The surface considered here lies where helical and loop segments of the target meet, and it offers a binder both greasy patches and charged groups. The target is the pyrimidine deaminase RibD-like protein from Actinomycetes, and the binder is a nanobody, a single antibody domain that makes contact through three loops, CDR1, CDR2 and CDR3. Every structure and every binding outcome described below is computed from modelled complexes; none has been measured. Residues are numbered sequentially along each chain shown, not by an antibody numbering scheme.

Target sequence: MTDKQYLKDLYWMGESIRESEKCPFDANAFAVGSVVVYDDGSDLGLELARGYSRETGRIHAEESALSKIDADDPRLLKSTIYTTLEPCSIRASGNKSLGFEGCAYLVLARKIPRVVQAWSEPGTFVDCEGKELLRAANVEVVELHELADAAKENNLHLDLSA

Starting binder sequence: EVQLVESGGGLVQPGGSLRLSCAASGFLFQYYPMSWVRQAPGKGLEWVSYISGFEIVINYADSVKGRFTISRDNSKNTLYLQMNSLRAEDTASYYCARTSHGGLIYTVWGQGTLVTVSS

Predicted complex (target, then binder):
């Protein structure tokens, strides 16, 4: 990752943390923020949309942001989605519908080539393998460790050790 | 090393004003919500006010609404509490604290600064 790309990623992750501050408090849910940015050749790119957990109903941050962009918008092919927590995937089971319930699948469906995340859910809650799913589909996944502690601390209301 | 250092406490008459400051170091201050918490002599801790890192959410305890104003200057890594119309009941040690989303978990504490409201 180039110095310019790193600074751009740091800026937009900061904006994603800012979005996460808007989340309605829920003792049983993560507080996540997301921003979708098109690479238009400028230093920061062009913000296409942003979203946060439970902006409406039970919507995930990534889903909220992407719902504001036409699914076939050609700019998505050159976009990065920034999200404070690893996009979730839902493993197939007898109890679950397989559509876009996991945000990793939504990223794939929109053909977004790049994901930047600050923090990954610990395996003690759910075995969420979103980054593995994305990387297997040739999506670039960047783990931006600079802001991981801040993003994690915003979710300490969840018992992360259990 | 993560540190919070409060200042600005002292003796003030009822109806007076004080401004508390909290200097933060050792972490990326702007990304963390902050709270003021007070402890009256011989009493338990009482939450006073909360401000999110980007100042999107600001909340106050009912006992201080309209009299106290929380603020922050992220360029100076400093948290503030402007206390107006002070009452004897506001006498306490005032602590700044770094908190989680929604203010439920306090991860770093300052040493406190004493505010005494007395005639």
């Amino acid at each position: 990752m180039t110095d310019k790309q790193y600074l751009k990623d740091l800026y937009w992750m900061g904006e994603s943390i800012r979005e996460s501050e808007k989340c309605p408090f829920d003792a049983n849910a993560f507080a996540v923020g997301s921003v979708v940015v098109y690479d238009d050749g400028s230093d920061l790119g062009l913000e296409l949309a942003r979203g946060y957990s439970r902006e409406t109903g039970r919507i995930h941050a990534e889903e909220s942001a992407l719902s504001k962009i036409d699914a076939d918008d050609p700019r998505l092919l050159k976009s990065t989605i920034y999200t404070t927590l690893e996009p979730c995937s839902i493993r197939a089971s007898g109890n679950k519908s397989l559509g876009f319930e996991g945000c990793a699948y939504l990223v794939l469906a929109r053909k977004i080539p790049r994901v930047v995340q600050a923090w990954s859910e610990p395996g003690t809650f759910v075995d969420c393998e979103g980054k593995e799913l994305l990387r297997a589909a040739n999506v670039e996944v960047v783990e931006l460790h600079e802001l991981a502690d801040a993003a994690k601390e915003n979710n300490l209301h969840l018992d992360l050790s259990a | 090393e993560v540190q919070l250092v409060e200042s600005g406490g002292g003796l003030v008459q009822p109806g007076g004003s004080l401004r508390l400051s909290c200097a933060a170091s050792g972490f990326l201050f702007q990304y963390y919500p902050m709270s003021w918490v007070r402890q009256a002599p011989g009493k338990g801790l009482e939450w006073v006010s909360y401000i999110s890192g980007f100042e999107i959410v600001i909340n106050y305890a009912d006992s201080v609404k309209g009299r106290f104003t929380i603020s922050r200057d992220n360029s100076k890594n400093t948290l503030y509490l402007q206390m107006n119309s002070l009452r004897a009941e506001d006498t306490a040690s005032y602590y700044c604290a770094r908190t989680s989303h929604g203010g439920l978990i306090y991860t770093v504490w300052g040493q406190g600064t004493l505010v005494t409201v007395s005639s």

On the target, the helical part of the site includes Gly14, Ile17, Arg18, Glu21, Lys22, Ala150, Glu153 and Asn154, while Cys23, Phe25, Ala31, Leu156 and His157 lie in loops. In the starting model, binder CDR1 places Tyr31 against Gly14, Ile17 and Leu147, and Tyr32 against Ala150 and Glu153. CDR2 gathers around Glu21 through Ser52, Gly53 and Phe54, with Ile56 against Arg18 and Lys22. CDR3 supplies Arg98, which forms a salt bridge with Glu153, and His101, which sits among Glu21, Cys23, Ala31 and Asn154. Leu104, Ile105 and Thr107 contact His157, Leu156 and Glu153 respectively.

## Variant 1: R98G and I105V

The R98G and I105V changes together seem to hurt, and the predicted loss is large. Both residues belong to the binder's CDR3. In the parent sequence, Arg98 pairs with target Glu153 and Ile105 rests on target Leu156. The model of the double mutant settles on no reliable arrangement, so its new contacts cannot be read. Glycine has no charged side chain to answer Glu153, which may contribute, but the pair alone cannot divide the blame. The parent sequence stays as it is.

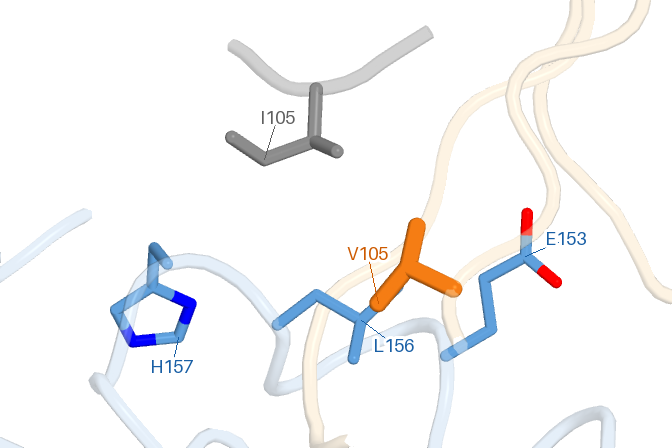
R98G/I105V variant laid onto the earlier design's pose, showing I105V near target Glu153, Leu156 and His157, with the old side chain gray, the new one orange and target residues blue. Only one of the repeated predictions is pictured each time, with dashes for its possible hydrogen bonds; only those that persist from model to model count as bonds in the text.

## Variant 2: I105V

The thing to know about I105V is that it strengthens the predicted interaction with the target. Ile105 packs against target Leu156 in CDR3, and Val105 keeps that contact with a slightly smaller greasy side chain. Nearby, the backbone of binder His101 gains a hydrogen bond with the backbone of Asn154. The smaller side chain may let the loop settle more favorably, though this is only an inference. Since I105V is favorable alone, suspicion for the previous loss falls on R98G. The parent sequence now carries Val105.

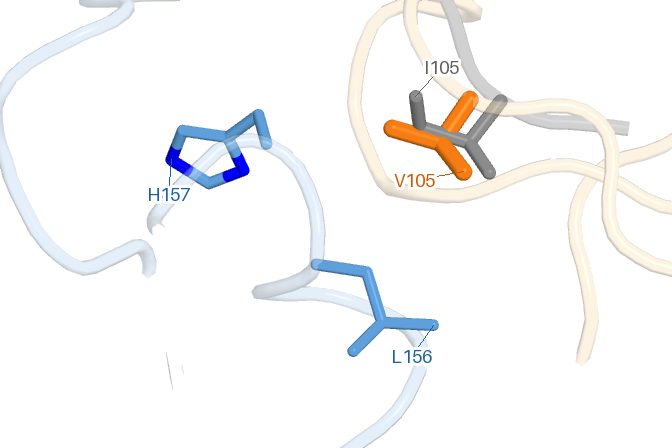
I105V, with target Leu156 and His157.

## Variant 3: Y32F and H101R

It is the pair Y32F and H101R that is being evaluated, and the resulting binder is predicted to be far looser than the parent sequence. In CDR1, Tyr32 hydrogen-bonds to the backbone of target Ala150 and packs on Ala150 and Glu153. Phe32 keeps the packing and adds Asp149, but without a hydroxyl it loses the hydrogen bond. In CDR3, Arg101 retains the hydrogen bond to the backbone of Cys23 but gives up packing on Glu21 and Cys23. The lost polar contact and poorer packing are plausible reasons, but the two mutations cannot be separated. Neither is carried forward.

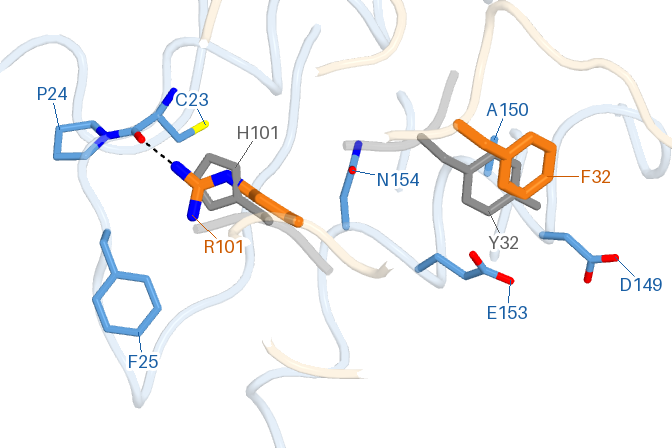
Y32F and H101R, with target Cys23, Pro24, Phe25, Asp149, Ala150, Glu153 and Asn154.

## Variant 4: G53T and L104I

Bottom line on G53T with L104I: much poorer predicted binding. Gly53, in CDR2, offers a backbone hydrogen bond to target Glu21, while Leu104, in CDR3, packs on target Phe25 and His157. The modelled complex is too uncertain to show what replaces these contacts. Threonine adds bulk where glycine has no side chain, whereas leucine to isoleucine only reshapes a greasy one, so position 53 is the likelier source of trouble. That remains a guess from a double mutant, and the parent sequence is unchanged.

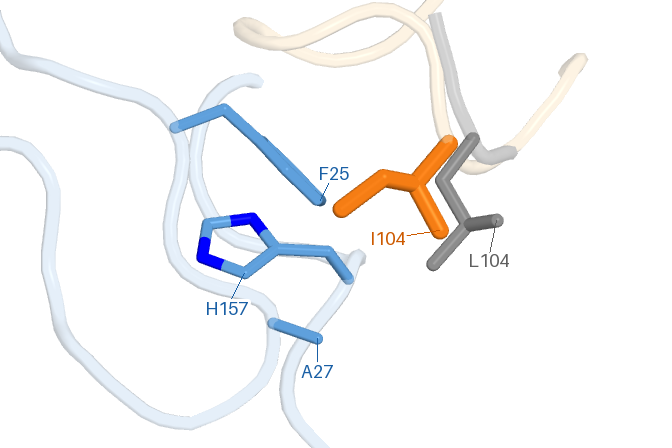
G53T/L104I variant laid onto the earlier design's pose, showing L104I near target Phe25, Ala27 and His157.

## Variant 5: F54S

The effect of F54S on predicted binding, judged against the parent sequence, is a plain reduction. Phe54, in CDR2, packs on target Arg18 and Glu21, and its backbone hydrogen-bonds to Glu21. Ser54 keeps the backbone bond and adds another hydrogen bond to Glu21, yet it packs only on Arg18. Binder Ile56 also loses its contact with Arg18. The likely reason is that a small polar side chain covers less of this surface than an aromatic ring, and the extra hydrogen bond does not make up for it. Phe54 is retained.

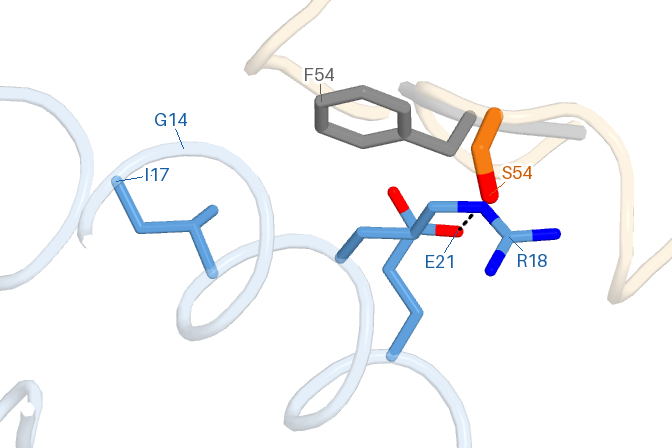
F54S, with target Gly14, Ile17, Arg18 and Glu21.

## Variant 6: T107S

The T107S change seems to do nothing appreciable to predicted binding. Thr107, in CDR3, both hydrogen-bonds to target Glu153 and packs against it. Ser107 keeps the hydrogen bond but loses the packing. Serine shares threonine's hydroxyl and lacks only its methyl group, which suggests that this methyl matters little here. The mutation is not carried forward, and the parent sequence keeps Thr107.

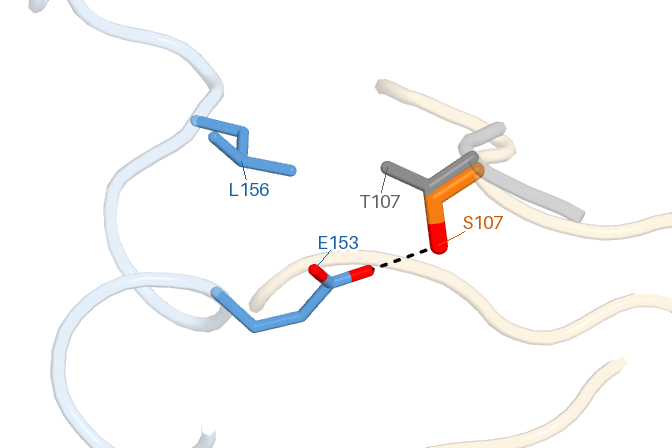
T107S, with target Glu153 and Leu156.

## Variant 7: G53N

The thing to know about G53N is that it greatly weakens the predicted interaction with the target. This is the CDR2 glycine whose backbone hydrogen-bonds to target Glu21. With Asn53 in place, the model no longer gives a dependable binding arrangement. Asparagine is polar, yet it still puts a side chain where there was none, so added size is a reasonable suspect. Because this mutation stands alone, it also strengthens the case against G53T in the earlier double mutant. Gly53 remains in the parent sequence.

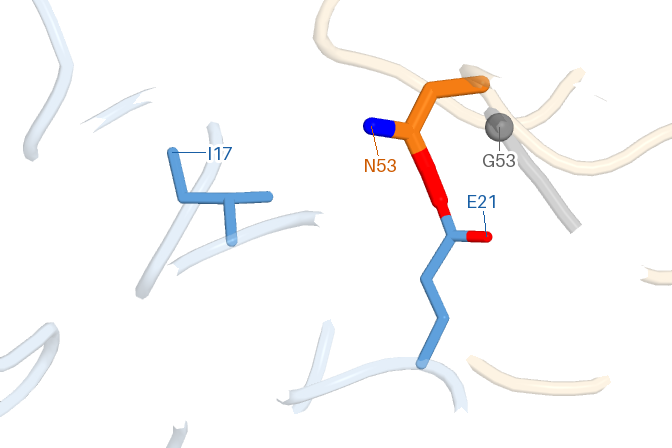
G53N, with target Ile17 and Glu21.

## Variant 8: Y31I and F54K

It is Y31I together with F54K that is being evaluated, and the resulting binder is predicted to be far looser than the parent sequence. Tyr31, in CDR1, packs on target Ile17 and Leu147; Phe54, in CDR2, packs on Arg18 and Glu21 and hydrogen-bonds to Glu21 through its backbone. No trustworthy pose emerges for the double mutant. Both mutations remove an aromatic ring, and Lys54 brings a positive charge close to target Arg18, which may be unfavorable. How much each contributes is unresolved, and both original residues stay.

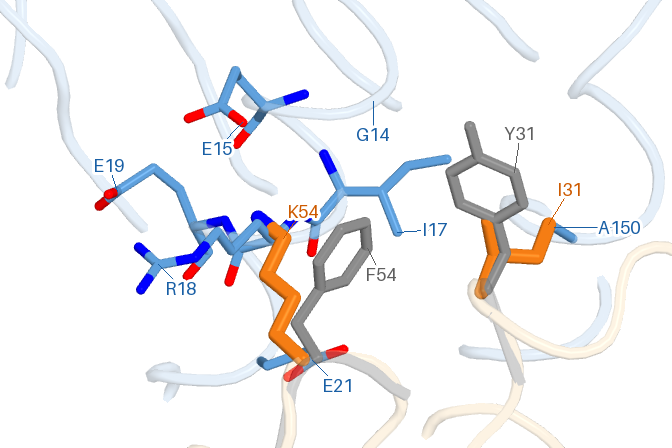
Y31I and F54K variant laid onto the earlier design's pose, with target Gly14, Glu15, Ile17, Arg18, Glu19, Glu21 and Ala150.

## Variant 9: S100N and L104I

Bottom line on S100N with L104I: improved predicted binding. Both positions are in CDR3. Asn100 packs on target Asn154 as Ser100 does, and Ile104 keeps Leu104's contacts with Phe25 and His157. The backbone of binder His101 gains a further hydrogen bond to Asn154. The larger polar side chain at 100 may suit its polar neighbor, but the gain belongs to the pair. It does show that L104I is tolerated in this company. The parent sequence now carries Asn100 and Ile104 as well as Val105.

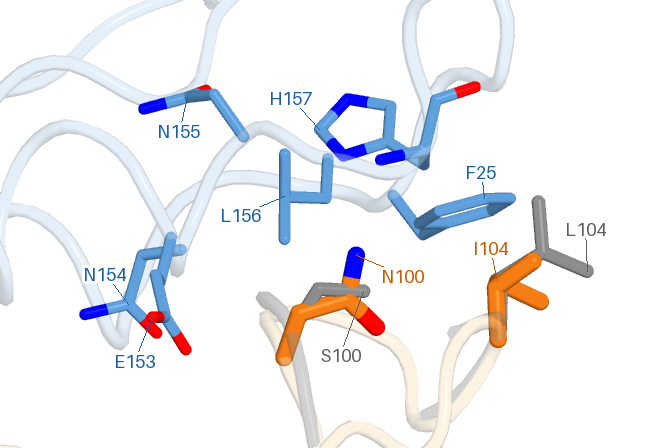
S100N and L104I, with target Phe25, Glu153, Asn154, Asn155, Leu156 and His157.

## Variant 10: Y32R

The effect of Y32R on predicted binding, judged against the parent sequence, is an improvement. Tyr32 in CDR1 hydrogen-bonds to the backbone of target Ala150 and packs on Ala150 and Glu153. Arg32 still packs on Ala150, and it forms a salt bridge with Glu153 and a hydrogen bond to Asn154. There is a cost: His101 loses one backbone hydrogen bond to Asn154, and Thr107 loses its hydrogen bond to Glu153. The likely benefit is opposite charge, a positive side chain meeting an acidic target residue. Arg32 joins the parent sequence.

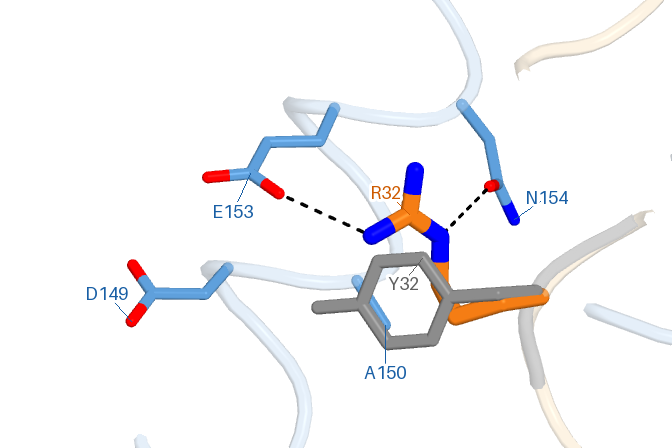
Y32R, with target Asp149, Ala150, Glu153 and Asn154.

## Variant 11: R32F and I56T

The R32F and I56T changes together seem to hurt, with a large predicted loss. In CDR1, Phe32 packs on target Ala150 and Glu153 but cannot keep arginine's salt bridge with Glu153 or its hydrogen bond to Asn154. In CDR2, Ile56 packs on target Arg18 and Glu21; Thr56 keeps Arg18 and exchanges the Glu21 packing for a hydrogen bond. Binder Ile104 also loses its contact with His157. Losing the charge pairing is a probable factor, though the share due to I56T is unknown. The parent sequence keeps Arg32 and Ile56.

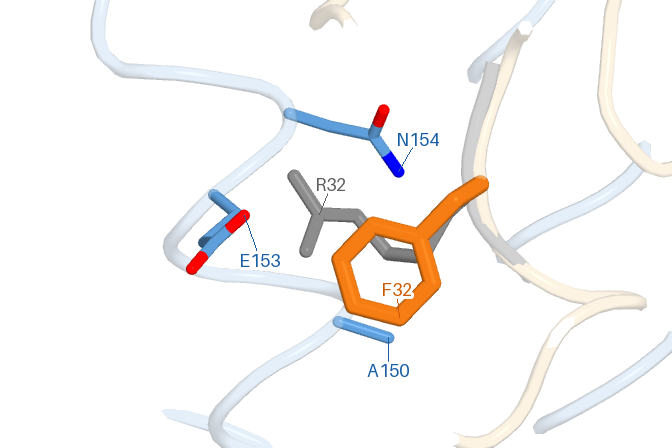
R32F from the R32F/I56T variant, with target Ala150, Glu153 and Asn154.

## Variant 12: H101R and V105I

The thing to know about H101R with V105I is that the pair greatly weakens the predicted interaction with the target. In CDR3, Arg101 keeps the hydrogen bond to the backbone of Cys23 and the packing on Cys23 and Ala31, and gains packing on Asn154. It loses packing on Glu21 and the backbone-to-backbone hydrogen bond with Asn154. Ile105 packs on Leu156 just as Val105 does. Elsewhere, binder Tyr31 and Arg32 each lose a hydrogen bond to Asn154, and Asn100 loses its packing there. The longer, charged side chain may disturb this neighborhood, but V105I may also contribute. Neither is carried forward.

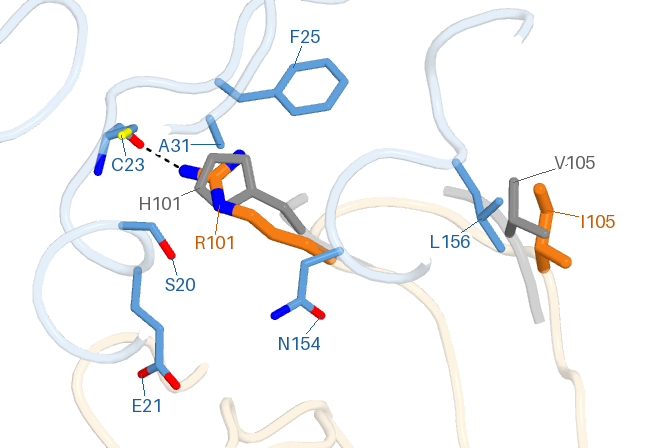
H101R and V105I, with target Ser20, Glu21, Cys23, Phe25, Ala31, Asn154 and Leu156.

## Variant 13: F54W and I56L

It is F54W together with I56L that is being evaluated, and the resulting binder is predicted to be looser than the parent sequence. In CDR2, Trp54 reproduces Phe54's packing on target Gly14, Ile17, Arg18 and Glu21, along with its backbone hydrogen bond to Glu21. Leu56 keeps Ile56's contacts with Arg18 and Glu21 and adds Lys22. Binder Tyr31 also gains packing on Ala150. These contacts do not explain the loss. The parent sequence keeps Phe54 and Ile56.

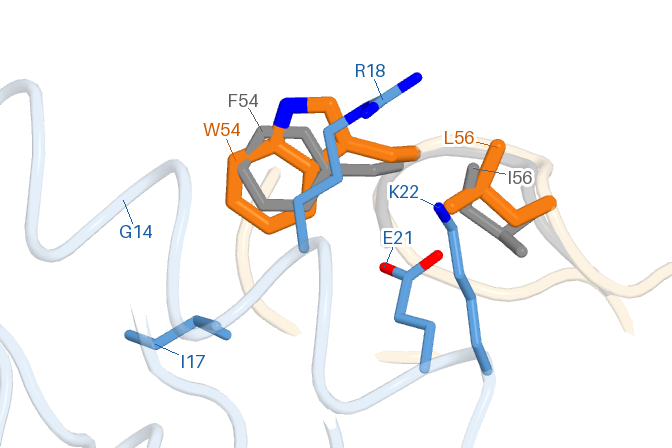
F54W and I56L, with target Gly14, Ile17, Arg18, Glu21 and Lys22.

## Variant 14: I56L

Bottom line on I56L: predicted binding essentially unaffected. Leu56 keeps the CDR2 packing on target Arg18 and Glu21, reaches Lys22, and adds a backbone hydrogen bond to Glu21, while binder Phe54 loses its contact with Ile17. Isoleucine and leucine are similar in size and greasiness, which fits a neutral result. It also suggests that F54W carries most of the cost in the preceding pair. The parent sequence retains Ile56.

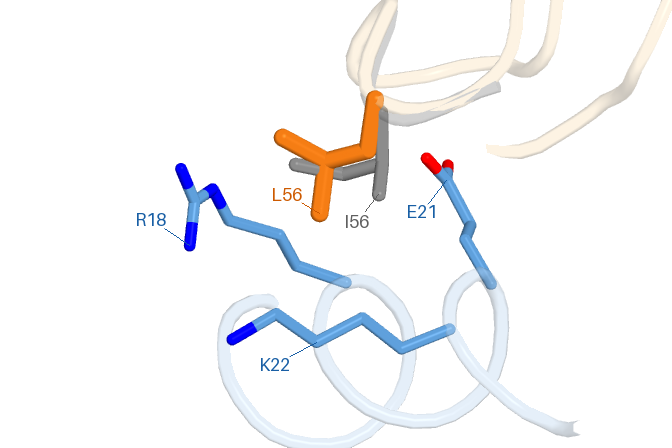
I56L, with target Arg18, Glu21 and Lys22.

## Variant 15: T99L

The effect of T99L on predicted binding, judged against the parent sequence, is a large reduction. Thr99, in CDR3, has only a marginal contact with target Asn154, and the Leu99 model yields no dependable pose. So slight a contact does not explain so large a loss. An effect on the shape of the loop is possible, but nothing here demonstrates it. Thr99 stays.

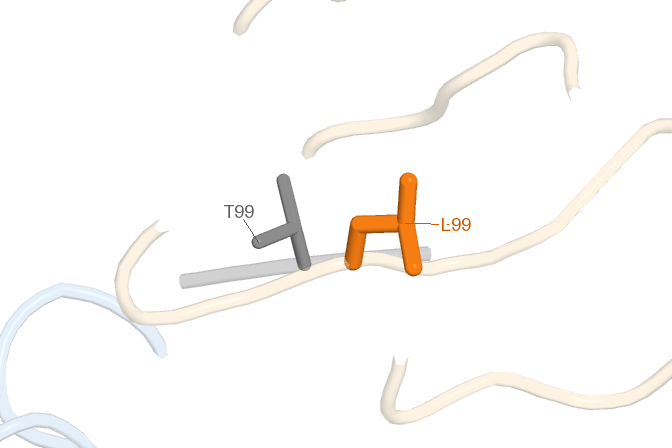
T99L, at a position with no target residue close enough to be drawn.

## The resulting design

The best design overall is the parent sequence as it now stands, the starting binder with Y32R, S100N, L104I and I105V. It is predicted to bind far better than the starting design, and its modelled interface is confident.

Final binder sequence: EVQLVESGGGLVQPGGSLRLSCAASGFLFQYRPMSWVRQAPGKGLEWVSYISGFEIVINYADSVKGRFTISRDNSKNTLYLQMNSLRAEDTASYYCARTNHGGIVYTVWGQGTLVTVSS

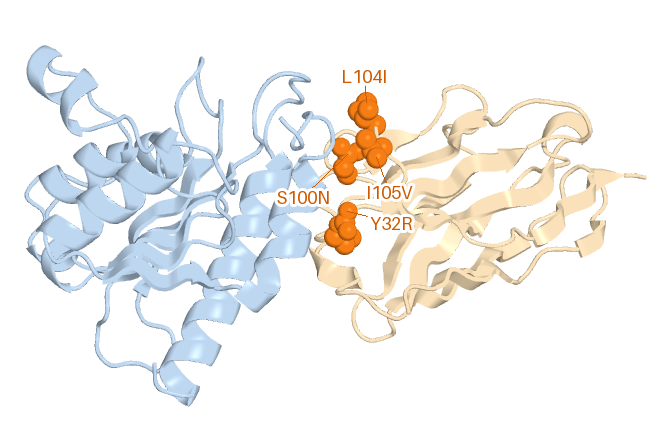
The whole final complex, with the target pale blue, the binder pale orange, and the side chains that differ from the start shown as orange spheres.

## What this surface asks of a binder

The predictions favor positive charge opposite target Glu153. Arg32 improves on tyrosine there, and Arg98 makes a second salt bridge with the same residue; replacing Arg98 with glycine accompanies a large loss, which I105V alone does not reproduce.

Around target Glu21, they favor glycine at position 53, where both threonine and asparagine accompany large losses, and phenylalanine at 54. Serine is worse at 54, and lysine and tryptophan appear only in losing pairs. Position 56 accepts isoleucine or leucine, while threonine remains unresolved. Tyr31 is best kept as an aromatic contact for Ile17 and Leu147, although its one replacement was paired with F54K.

In CDR3, the predictions favor His101 over arginine, with the caution that arginine was never tried alone. They favor compact greasy side chains at 104 and 105, facing Phe25, Leu156 and His157, with valine better than isoleucine at 105 in the one direct comparison. Asn100 is favorable alongside Ile104, and a hydroxyl at 107 suffices. What to avoid is bulk at Gly53, loss of the charges facing Glu153, and leucine at Thr99, whose importance its contacts do not reveal.